The surface of the target that the binder covers mixes two characters. Helices contribute a row of acidic side chains, while nearby strands and loops add phenylalanines, glycines and stretches of exposed backbone. A binder here has to answer negative charge in one place and greasy, aromatic surface in another.

The target is a DUF4258 domain-containing protein, and the binder is a nanobody, a single antibody domain that usually grips through three loops, CDR1 to CDR3. All the structures and binding outcomes described here came from computational prediction, not from laboratory measurement. Residues are numbered by simple counting along each chain, not by an antibody scheme.

Target sequence: MDSPSNRSRTLSEVIPDFGFHKITIRRHAFEQMYIRRISEDDIEEIILTGKVIEQYPDDYPLPSYLICGFARARMLHVVAAFNCDAGDIIVITAYEPDDDHFVSGKTRREL

Starting binder sequence: QVQLQESGGGLVQPGGSLRLSCAASGDVSSIKLSGWYRQSPGKQRELVATINTEGITNHVYSVKGRFTISRENAKNAWYLQMNSLKPEDTGVYYCHAWLLSGDRSWGQGTQVTVSS

Modelled complex:
């Protein structure tokens, strides 16, 4: 099976039988969002419409995902964990991708 | 611009069903995600369900298994089938769309009341 990297998937497509209670933003992540002028509405939009470009299944304490999308014409990355037992999407951080680390904001550069 | 109009709200007994409809007009090809929010008195508005243009859905756990969002592309409409209604489902339901421009469009809201 060739890699279908040409079709990005949303969070709901990556997680089988996906559902959630809420999107939770940790206080530290909220502070980072303030500095970068990223709103809670921006986060919600990226979580619901963005594409998973990296997965970190071994992240502690929960598996996490790098999601790329657009909110208010800005390309943003949101790193979020999913607690499948509680149904919480937990936002770890958010930022605009830079060209030093990503090609077109989507493909991580090799170092 | 996109205009949204809800219909289908009303008063229903616990355990009953309602079907909400949202009709979209204007620049409907600009819609990237369609959905429903609800707001109970004294609470913040909360997401209920979404459906994208490919038919991929999300439902919050409090309604999963009871509510079903669906989309009818030919009519530029989406629906929320609400079964096994509970008093805590009472609120104003808003259809909502995320647009490619970054703008969001909202309906005016339709009241759903679940009461014996």
């Amino acid at each position: 099976m060739d890699s279908p990297s040409n079709r990005s998937r949303t969070l709901s497509e990556v997680i089988p039988d996906f559902g959630f209670h809420k999107i939770t933003i940790r206080r530290h992540a909220f502070e980072q969002m303030y500095i970068r002028r990223i709103s809670e509405d921006d986060i919600e939009e990226i979580i619901l419409t963005g594409k998973v470009i990296e997965q970190y299944p071994d992240d502690y304490p929960l598996p996490s995902y790098l999601i790329c999308g657009f909110a208010r014409a800005r390309m943003l990355h949101v790193v979020a964990a999913f607690n499948c037992d509680a149904g919480d999407i937990i936002v770890i951080t958010a930022y605009e991708p830079d060209d030093d680390h990503f090609v077109s904001g989507k493909t991580r550069r090799e170092l | 611009q996109v205009q949204l109009q809800e219909s289908g709200g009303g008063l229903v007994q616990p355990g009953g069903s309602l079907r909400l409809s949202c009709a979209a007009s204007g620049d409907v090809s600009s819609i990237k995600l369609s959905g429903w929010y609800r707001q109970s008195p004294g609470k913040q508005r909360e997401l209920v369900a979404t459906i994208n243009t490919e038919g991929i859905t999300n439902h919050v756990y409090s309604v999963k298994g009871r509510f079903t969002i669906s989309r009818e592309n030919a009519k530029n409409a989406w629906y929320l089938q609400m079964n096994s209604l509970k008093p805590e489902d009472t609120g104003v339901y808003y259809c909502h769309a995320w647009l490619l421009s970054g703008d969001r469009s909202w309906g005016q809201g339709t009241q759903v009341t679940v009461s014996s």

In the starting design, the binder's CDR1 contributed Lys32, modelled in a salt bridge with the target's Glu45, and Leu33, which packed against Leu48 and Thr49. From CDR2, Ile56 lay against Glu13 and Asn58 against Phe18. In CDR3, Trp98 rested on Glu45, while Arg104 formed salt bridges with Asp41 and Glu44. The binder's framework helped too: Tyr61 met the stretch from Gly19 to His21, and Lys64 paired with Asp17.

### Variant 1: positions 32, 57 and 98

With lysine 32 to arginine, threonine 57 to glutamate and tryptophan 98 to histidine in place, binding was predicted to fall. Before the change, the binder's Lys32 bridged to the target's Glu45, Thr57 brushed Ser12, and Trp98 lay on Glu45. The model could not place the new side chains reliably, so their contacts cannot be read. One possible reason is that Glu57 brought negative charge close to the target's acidic Glu13. The starting design remained the best design so far.

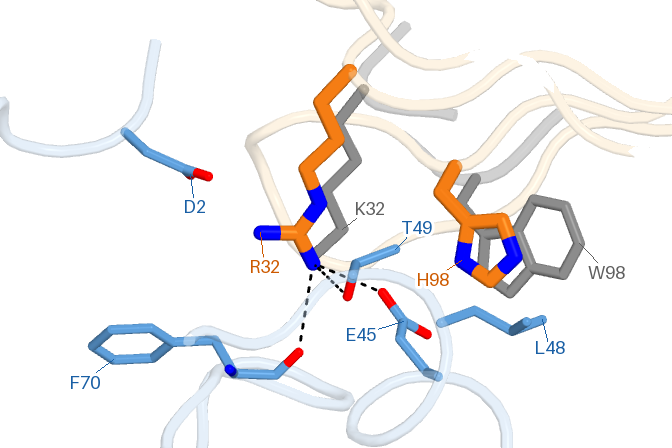
Lysine 32 to arginine and tryptophan 98 to histidine, with old side chains gray, new ones orange, and the target's Glu45, Leu48, Thr49 and Phe70 among the residues in blue. Only one of the repeated predictions is pictured each time, with dashes for its possible hydrogen bonds; the text counts only contacts that most of the models share.

### Variant 2: positions 32, 50 and 58

With lysine 32 to asparagine, threonine 50 to tryptophan and asparagine 58 to glutamine, the predicted hold of the binder on the target loosened greatly. The binder's Thr50, in CDR2, had only grazed the target's Leu48, and Asn58 had packed on Phe18. No trustworthy arrangement emerged for the replacements. Tryptophan is much bulkier than threonine, so crowding at position 50 may have contributed, though the three mutations cannot be separated. The starting design stayed in place.

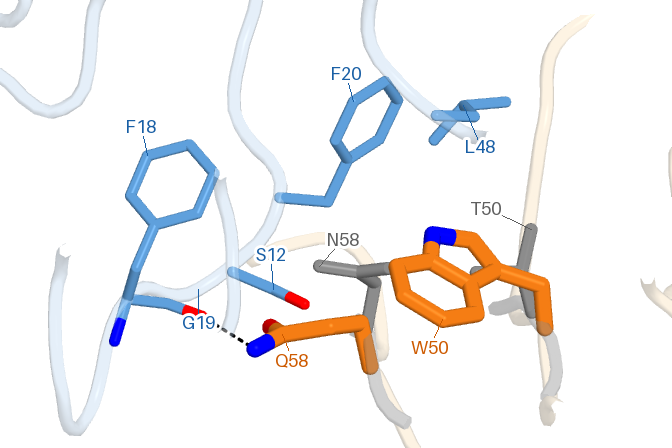
Asparagine 58 to glutamine and threonine 50 to tryptophan, near the target's Phe18, Phe20 and Leu48.

### Variant 3: position 54

Introducing glutamate 54 to aspartate gave no predicted shift in binding. This CDR2 residue of the binder had touched the target's Arg7 only lightly, and the shorter aspartate kept no steady contact at all. Since the negative charge was retained and the original contact was slight, there was probably little to lose. The mutation was not carried forward.

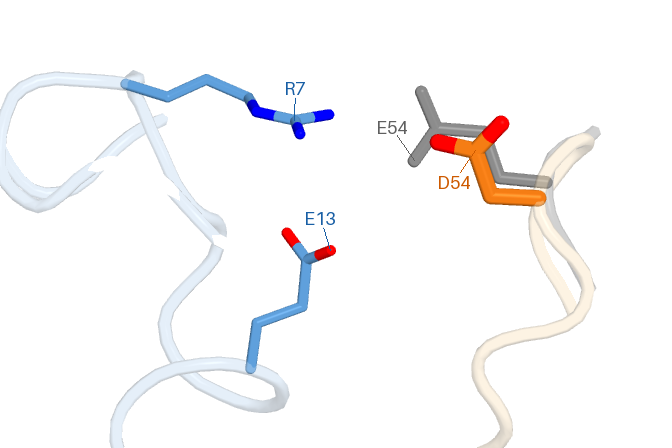
Glutamate 54 to aspartate, with the target's Arg7 and Glu13.

### Variant 4: position 33

Relative to the best design so far, leucine 33 to phenylalanine made the binder a much poorer predicted binder of the target. The binder's Leu33, in CDR1, had packed on the target's Leu48 and Thr49. The modelled position of Phe33 was too uncertain to interpret. Both side chains are hydrophobic, so the larger, rigid ring may simply have fitted this spot badly. Leucine was kept.

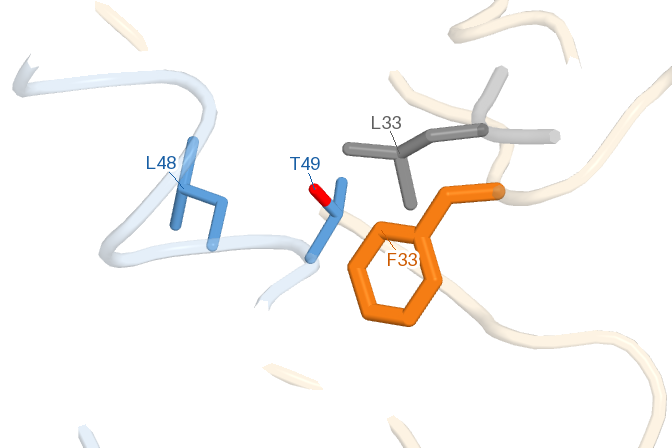
Leucine 33 to phenylalanine, beside the target's Leu48 and Thr49.

### Variant 5: positions 57, 102 and 104

With threonine 57 to serine, glycine 102 to leucine and arginine 104 to isoleucine in place, binding was predicted to fall sharply. In the binder's CDR3, Gly102 had lightly touched the target's Arg72, and Arg104 had held Asp41 and Glu44 through salt bridges. The new contacts could not be resolved with confidence. Isoleucine has no charge with which to answer those two acids, a likely part of the loss, but the mutations came together and share the blame. None was retained.

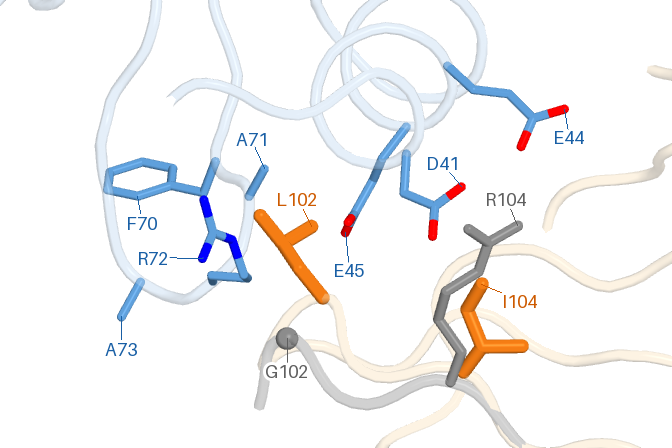
Glycine 102 to leucine and arginine 104 to isoleucine, the variant laid onto the earlier design's pose, with the target's Asp41, Glu44, Glu45 and Arg72 among the residues drawn.

### Variant 6: positions 33, 56 and 58

With leucine 33 to valine, isoleucine 56 to glutamine and asparagine 58 to methionine, the binder's predicted hold on the target loosened greatly. The three original side chains had packed, in turn, on the target's Leu48 and Thr49, on Glu13, and on Phe18. What replaced those contacts is unclear from the model. Valine is shorter than leucine and may have covered Leu48 less well, but nothing here isolates that effect. The starting design still stood.

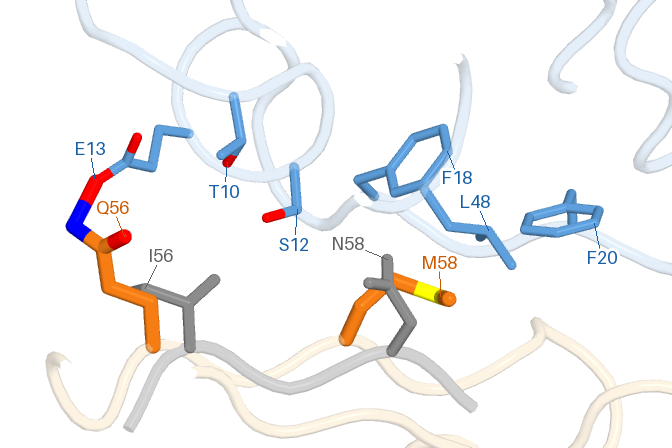
Asparagine 58 to methionine and isoleucine 56 to glutamine, near the target's Ser12, Glu13, Phe18 and Phe20.

### Variant 7: positions 33, 58 and 98

Introducing leucine 33 to phenylalanine, asparagine 58 to alanine and tryptophan 98 to leucine gave a large predicted decline in binding. The contacts at stake were the binder's Leu33 on the target's Leu48 and Thr49, Asn58 on Phe18, and Trp98 on Glu45. Again, the replacements had no dependable placement. Phenylalanine 33 alone had already brought a large predicted loss, so it may account for much of this one, and the other two mutations cannot be judged. The variant was set aside.

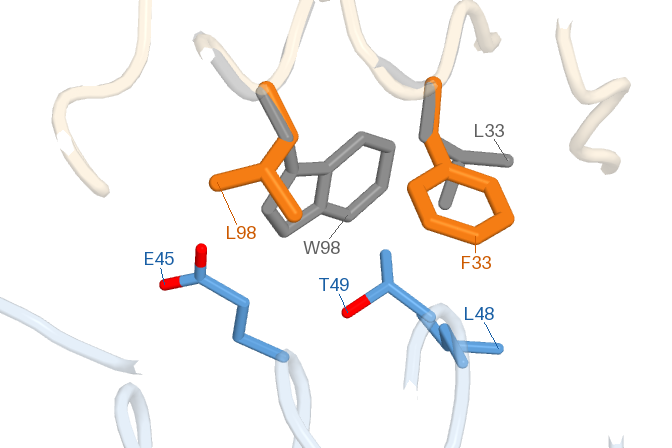
Leucine 33 to phenylalanine and tryptophan 98 to leucine, the variant laid onto the earlier design's pose, with the target's Glu45, Leu48 and Thr49.

### Variant 8: position 102

Relative to the best design so far, glycine 102 to lysine made the binder a much poorer predicted binder of the target. Gly102, in the binder's CDR3, had made only a light contact with the target's Arg72. The model gave no reliable view of Lys102. Glycine has no side chain, whereas lysine adds a long, positively charged one near an arginine, so crowding or repulsion is a reasonable suspicion. Glycine was kept.

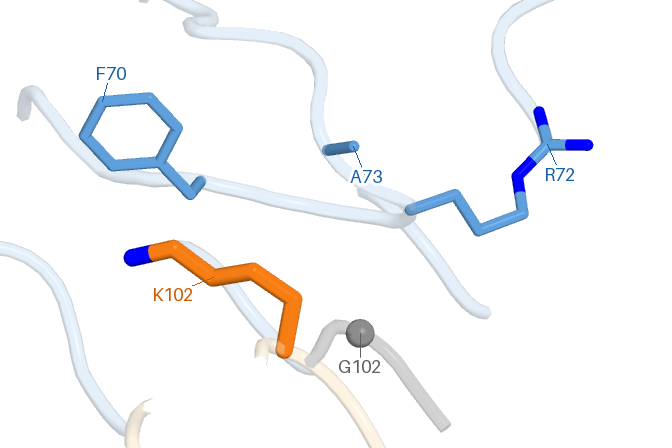
Glycine 102 to lysine, with the target's Phe70, Arg72 and Ala73.

### Variant 9: position 58

With asparagine 58 to threonine in place, binding was predicted to rise. The binder's Asn58, in CDR2, had packed on the target's Phe18; Thr58 packed on both Phe18 and Phe20. The gain came despite the loss of a hydrogen bond from the binder's Lys64 to the backbone of Phe18. Threonine carries a methyl group in place of asparagine's polar amide, which probably suits two aromatic neighbors better. This variant became the best design so far.

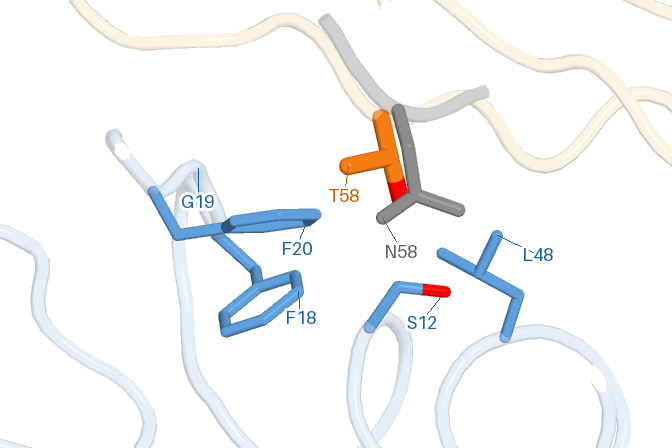
Asparagine 58 to threonine, facing the target's Phe18 and Phe20.

### Variant 10: position 98

With tryptophan 98 to serine, the predicted hold of the binder on the target tightened. In the updated design, the binder's Trp98 had packed on the target's Glu45 and Leu48. Ser98 gave up that broad contact for a hydrogen bond to Glu45. Elsewhere in CDR3, Ser101 and Gly102 gained backbone-to-backbone hydrogen bonds with the target's Ala73 and Arg72, and Arg104 added a salt bridge with Glu45. A smaller side chain may have let the loop settle closer. Serine 98 was carried forward.

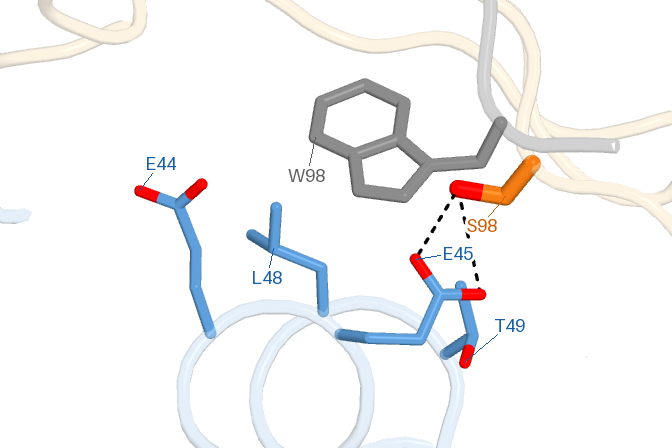
Tryptophan 98 to serine, near the target's Glu44, Glu45, Leu48 and Thr49.

### Variant 11: position 103

Introducing aspartate 103 to phenylalanine gave no predicted shift in binding. The binder's Asp103, in CDR3, had scarcely met the target's Arg72, while Phe103 packed on Arg72 and Ala73. At the same time, the binder's Tyr61 lost a hydrogen bond to the backbone of Cys84. The added hydrophobic contact may have been offset by that loss. Aspartate stayed for the time being.

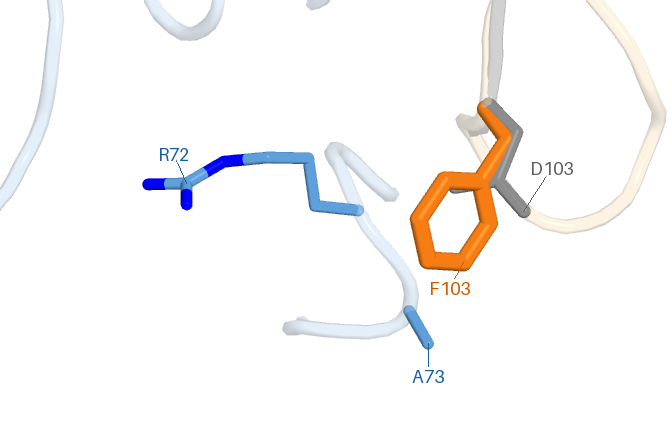
Aspartate 103 to phenylalanine, with the target's Arg72 and Ala73.

### Variant 12: position 98

Relative to the best design so far, serine 98 to lysine made the binder a poorer predicted binder of the target. Lys98 replaced serine's hydrogen bond to the target's Glu45 with packing and a salt bridge, seemingly a stronger answer to an acid. Yet the binder's Tyr61 lost its hydrogen bond to the backbone of Cys84, and Lys64 lost one to the backbone of Asp17. Lysine's greater size may suit this position poorly, whatever its charge offers. Serine was kept.

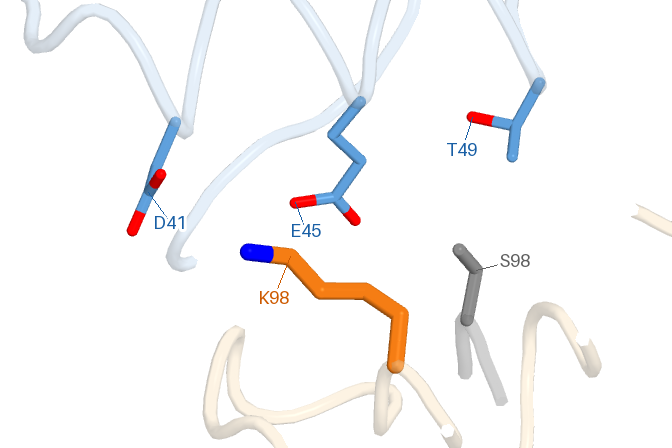
Serine 98 to lysine, with the target's Asp41, Glu45 and Thr49.

### Variant 13: position 104

With arginine 104 to serine in place, binding was predicted to fall. The binder's Arg104 had formed salt bridges with three target acids, Asp41, Glu44 and Glu45; Ser104 merely skimmed Glu45. A new contact between the binder's Tyr61 and the target's His21 did not make up the difference. The loss of positive charge opposite an acidic cluster is the likely cause. Arginine remained.

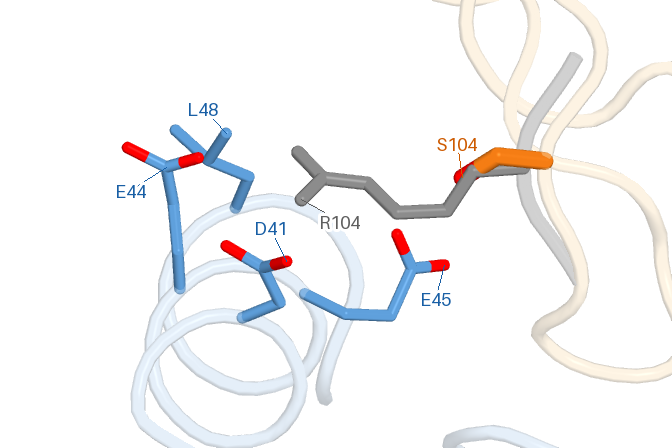
Arginine 104 to serine, beside the target's Asp41, Glu44 and Glu45.

### Variant 14: position 56

With isoleucine 56 to valine, the predicted hold of the binder on the target was unchanged. The binder's Ile56, in CDR2, had packed on the target's Glu13, and Val56 packed on Glu13 and Ser12. The two side chains are similar, both branched and hydrophobic, which probably explains the even result. Isoleucine was left in place.

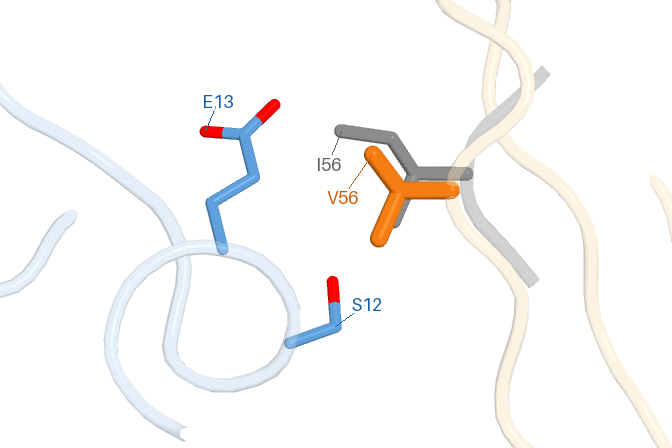
Isoleucine 56 to valine, with the target's Ser12 and Glu13.

### Variant 15: position 102

Introducing glycine 102 to proline gave a large predicted decline in binding. The binder's Gly102 had by now a backbone-to-backbone hydrogen bond with the target's Arg72. Pro102 packed on Arg72 but lost that bond, and the neighboring Ser101 lost its own with Ala73. Proline is stiffer than glycine and less able to form backbone hydrogen bonds, a plausible reason for the damage. Glycine was kept.

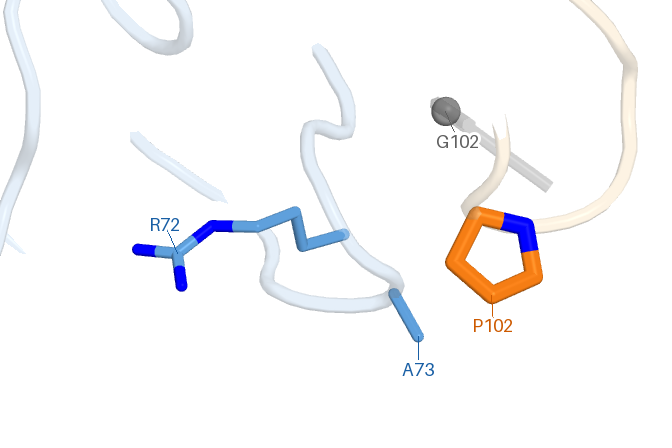
Glycine 102 to proline, the old binder laid onto the new pose, with the target's Arg72 and Ala73.

### Variant 16: position 58

Relative to the best design so far, threonine 58 to asparagine made the binder a poorer predicted binder of the target. Asn58 gained a hydrogen bond to the target's Ser12 and kept Phe18, but lost Phe20. The binder's Tyr61 also lost hydrogen bonds with Phe20 and Cys84, and Lys64 lost one with Asp17. Asparagine's polar amide is probably a weaker partner for the phenylalanines than threonine's methyl group. Threonine stayed.

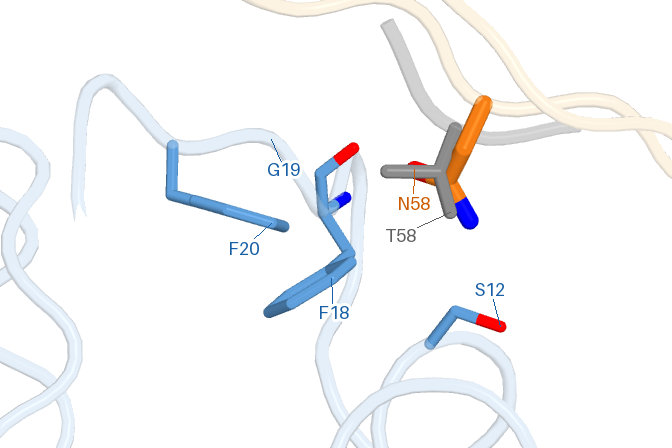
Threonine 58 to asparagine, near the target's Ser12, Phe18 and Phe20.

### Variant 17: position 58

With threonine 58 to valine in place, binding was predicted to stay level. Like the threonine before it, the binder's Val58 packed on the target's Phe18 and Phe20. The two side chains are close in size, and valine lacks the hydroxyl, so that group was probably not essential here. The mutation was not adopted.

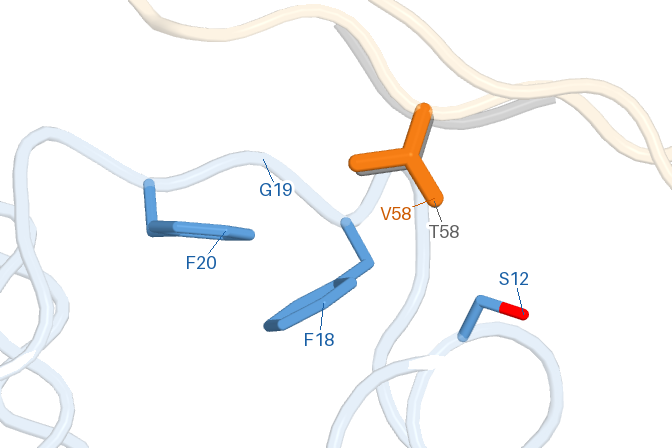
Threonine 58 to valine, with the target's Phe18 and Phe20.

### Variant 18: positions 32, 101 and 103

With lysine 32 to histidine, serine 101 to lysine and aspartate 103 to leucine, the predicted hold of the binder on the target tightened. His32 kept its packing on the target's Thr49 but gave up the salt bridge with Glu45. In CDR3, Lys101 packed on Phe70 and Ala73 while keeping its backbone hydrogen bond with Ala73, and Leu103 packed on Arg72. The binder's Tyr61 also met His21, though Arg104 lost its salt bridge with Asp41. The added CDR3 packing may have outweighed the lost charge pairs, but the three mutations were never separated. All three were carried forward.

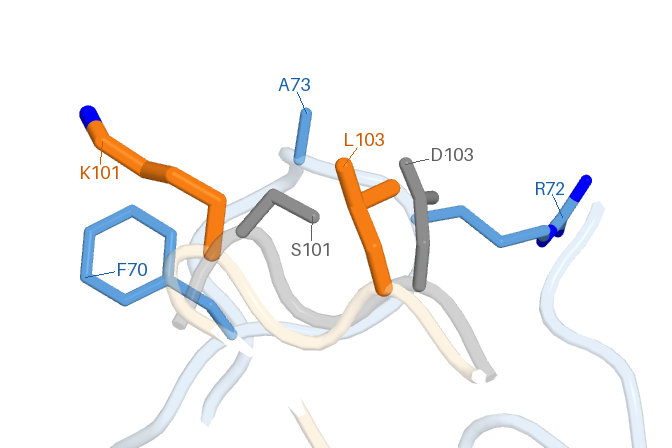
Serine 101 to lysine and aspartate 103 to leucine, with the target's Phe70, Arg72 and Ala73.

This last variant was the best overall, and its predicted binding was far better than that of the starting design.

Final binder sequence: QVQLQESGGGLVQPGGSLRLSCAASGDVSSIHLSGWYRQSPGKQRELVATINTEGITTHVYSVKGRFTISRENAKNAWYLQMNSLKPEDTGVYYCHASLLKGLRSWGQGTQVTVSS

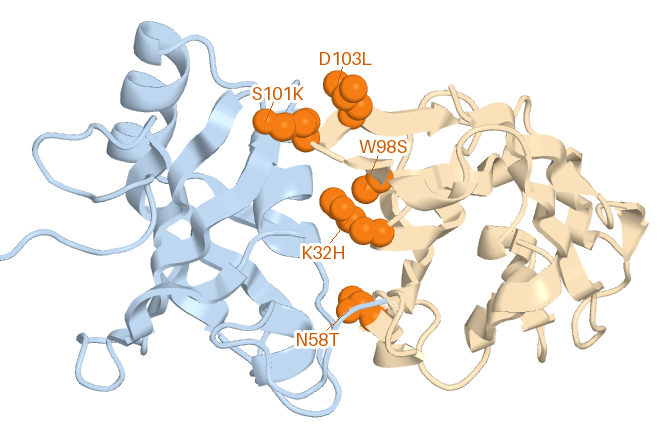
The whole final complex, with the target pale blue, the binder pale orange, and the side chains that differ from the start shown as orange spheres.

### What this target wants from a binder

The predictions favor a positive charge at binder position 104, facing the target's Asp41, Glu44 and Glu45; arginine did this, and serine alone weakened the modelled binding. At position 98, by contrast, they favor a small polar residue. Serine outperformed both tryptophan and lysine, even though lysine formed a salt bridge.

Position 58 faces Phe18 and Phe20, where a compact side chain with a methyl group is favored: threonine and valine were level, and asparagine was worse. Leucine is the safest choice at position 33, since phenylalanine alone was much worse, while valine was tested only in company. Position 56 accepted isoleucine or valine equally.

Glycine at position 102 looks especially important. Lysine and proline each brought a large predicted loss, so both added side chains and interference with the backbone contacts near Arg72 and Ala73 are best avoided. On either side, lysine 101 and leucine 103 are promising, but they arrived together with histidine 32, and their separate effects remain unknown. Phenylalanine 103 by itself changed nothing.

The binder's Tyr61 and Lys64 were never mutated, yet they held the Asp17 to His21 stretch in the final model, which makes them sensible to preserve. Position 54 seems to matter little, at least between glutamate and aspartate.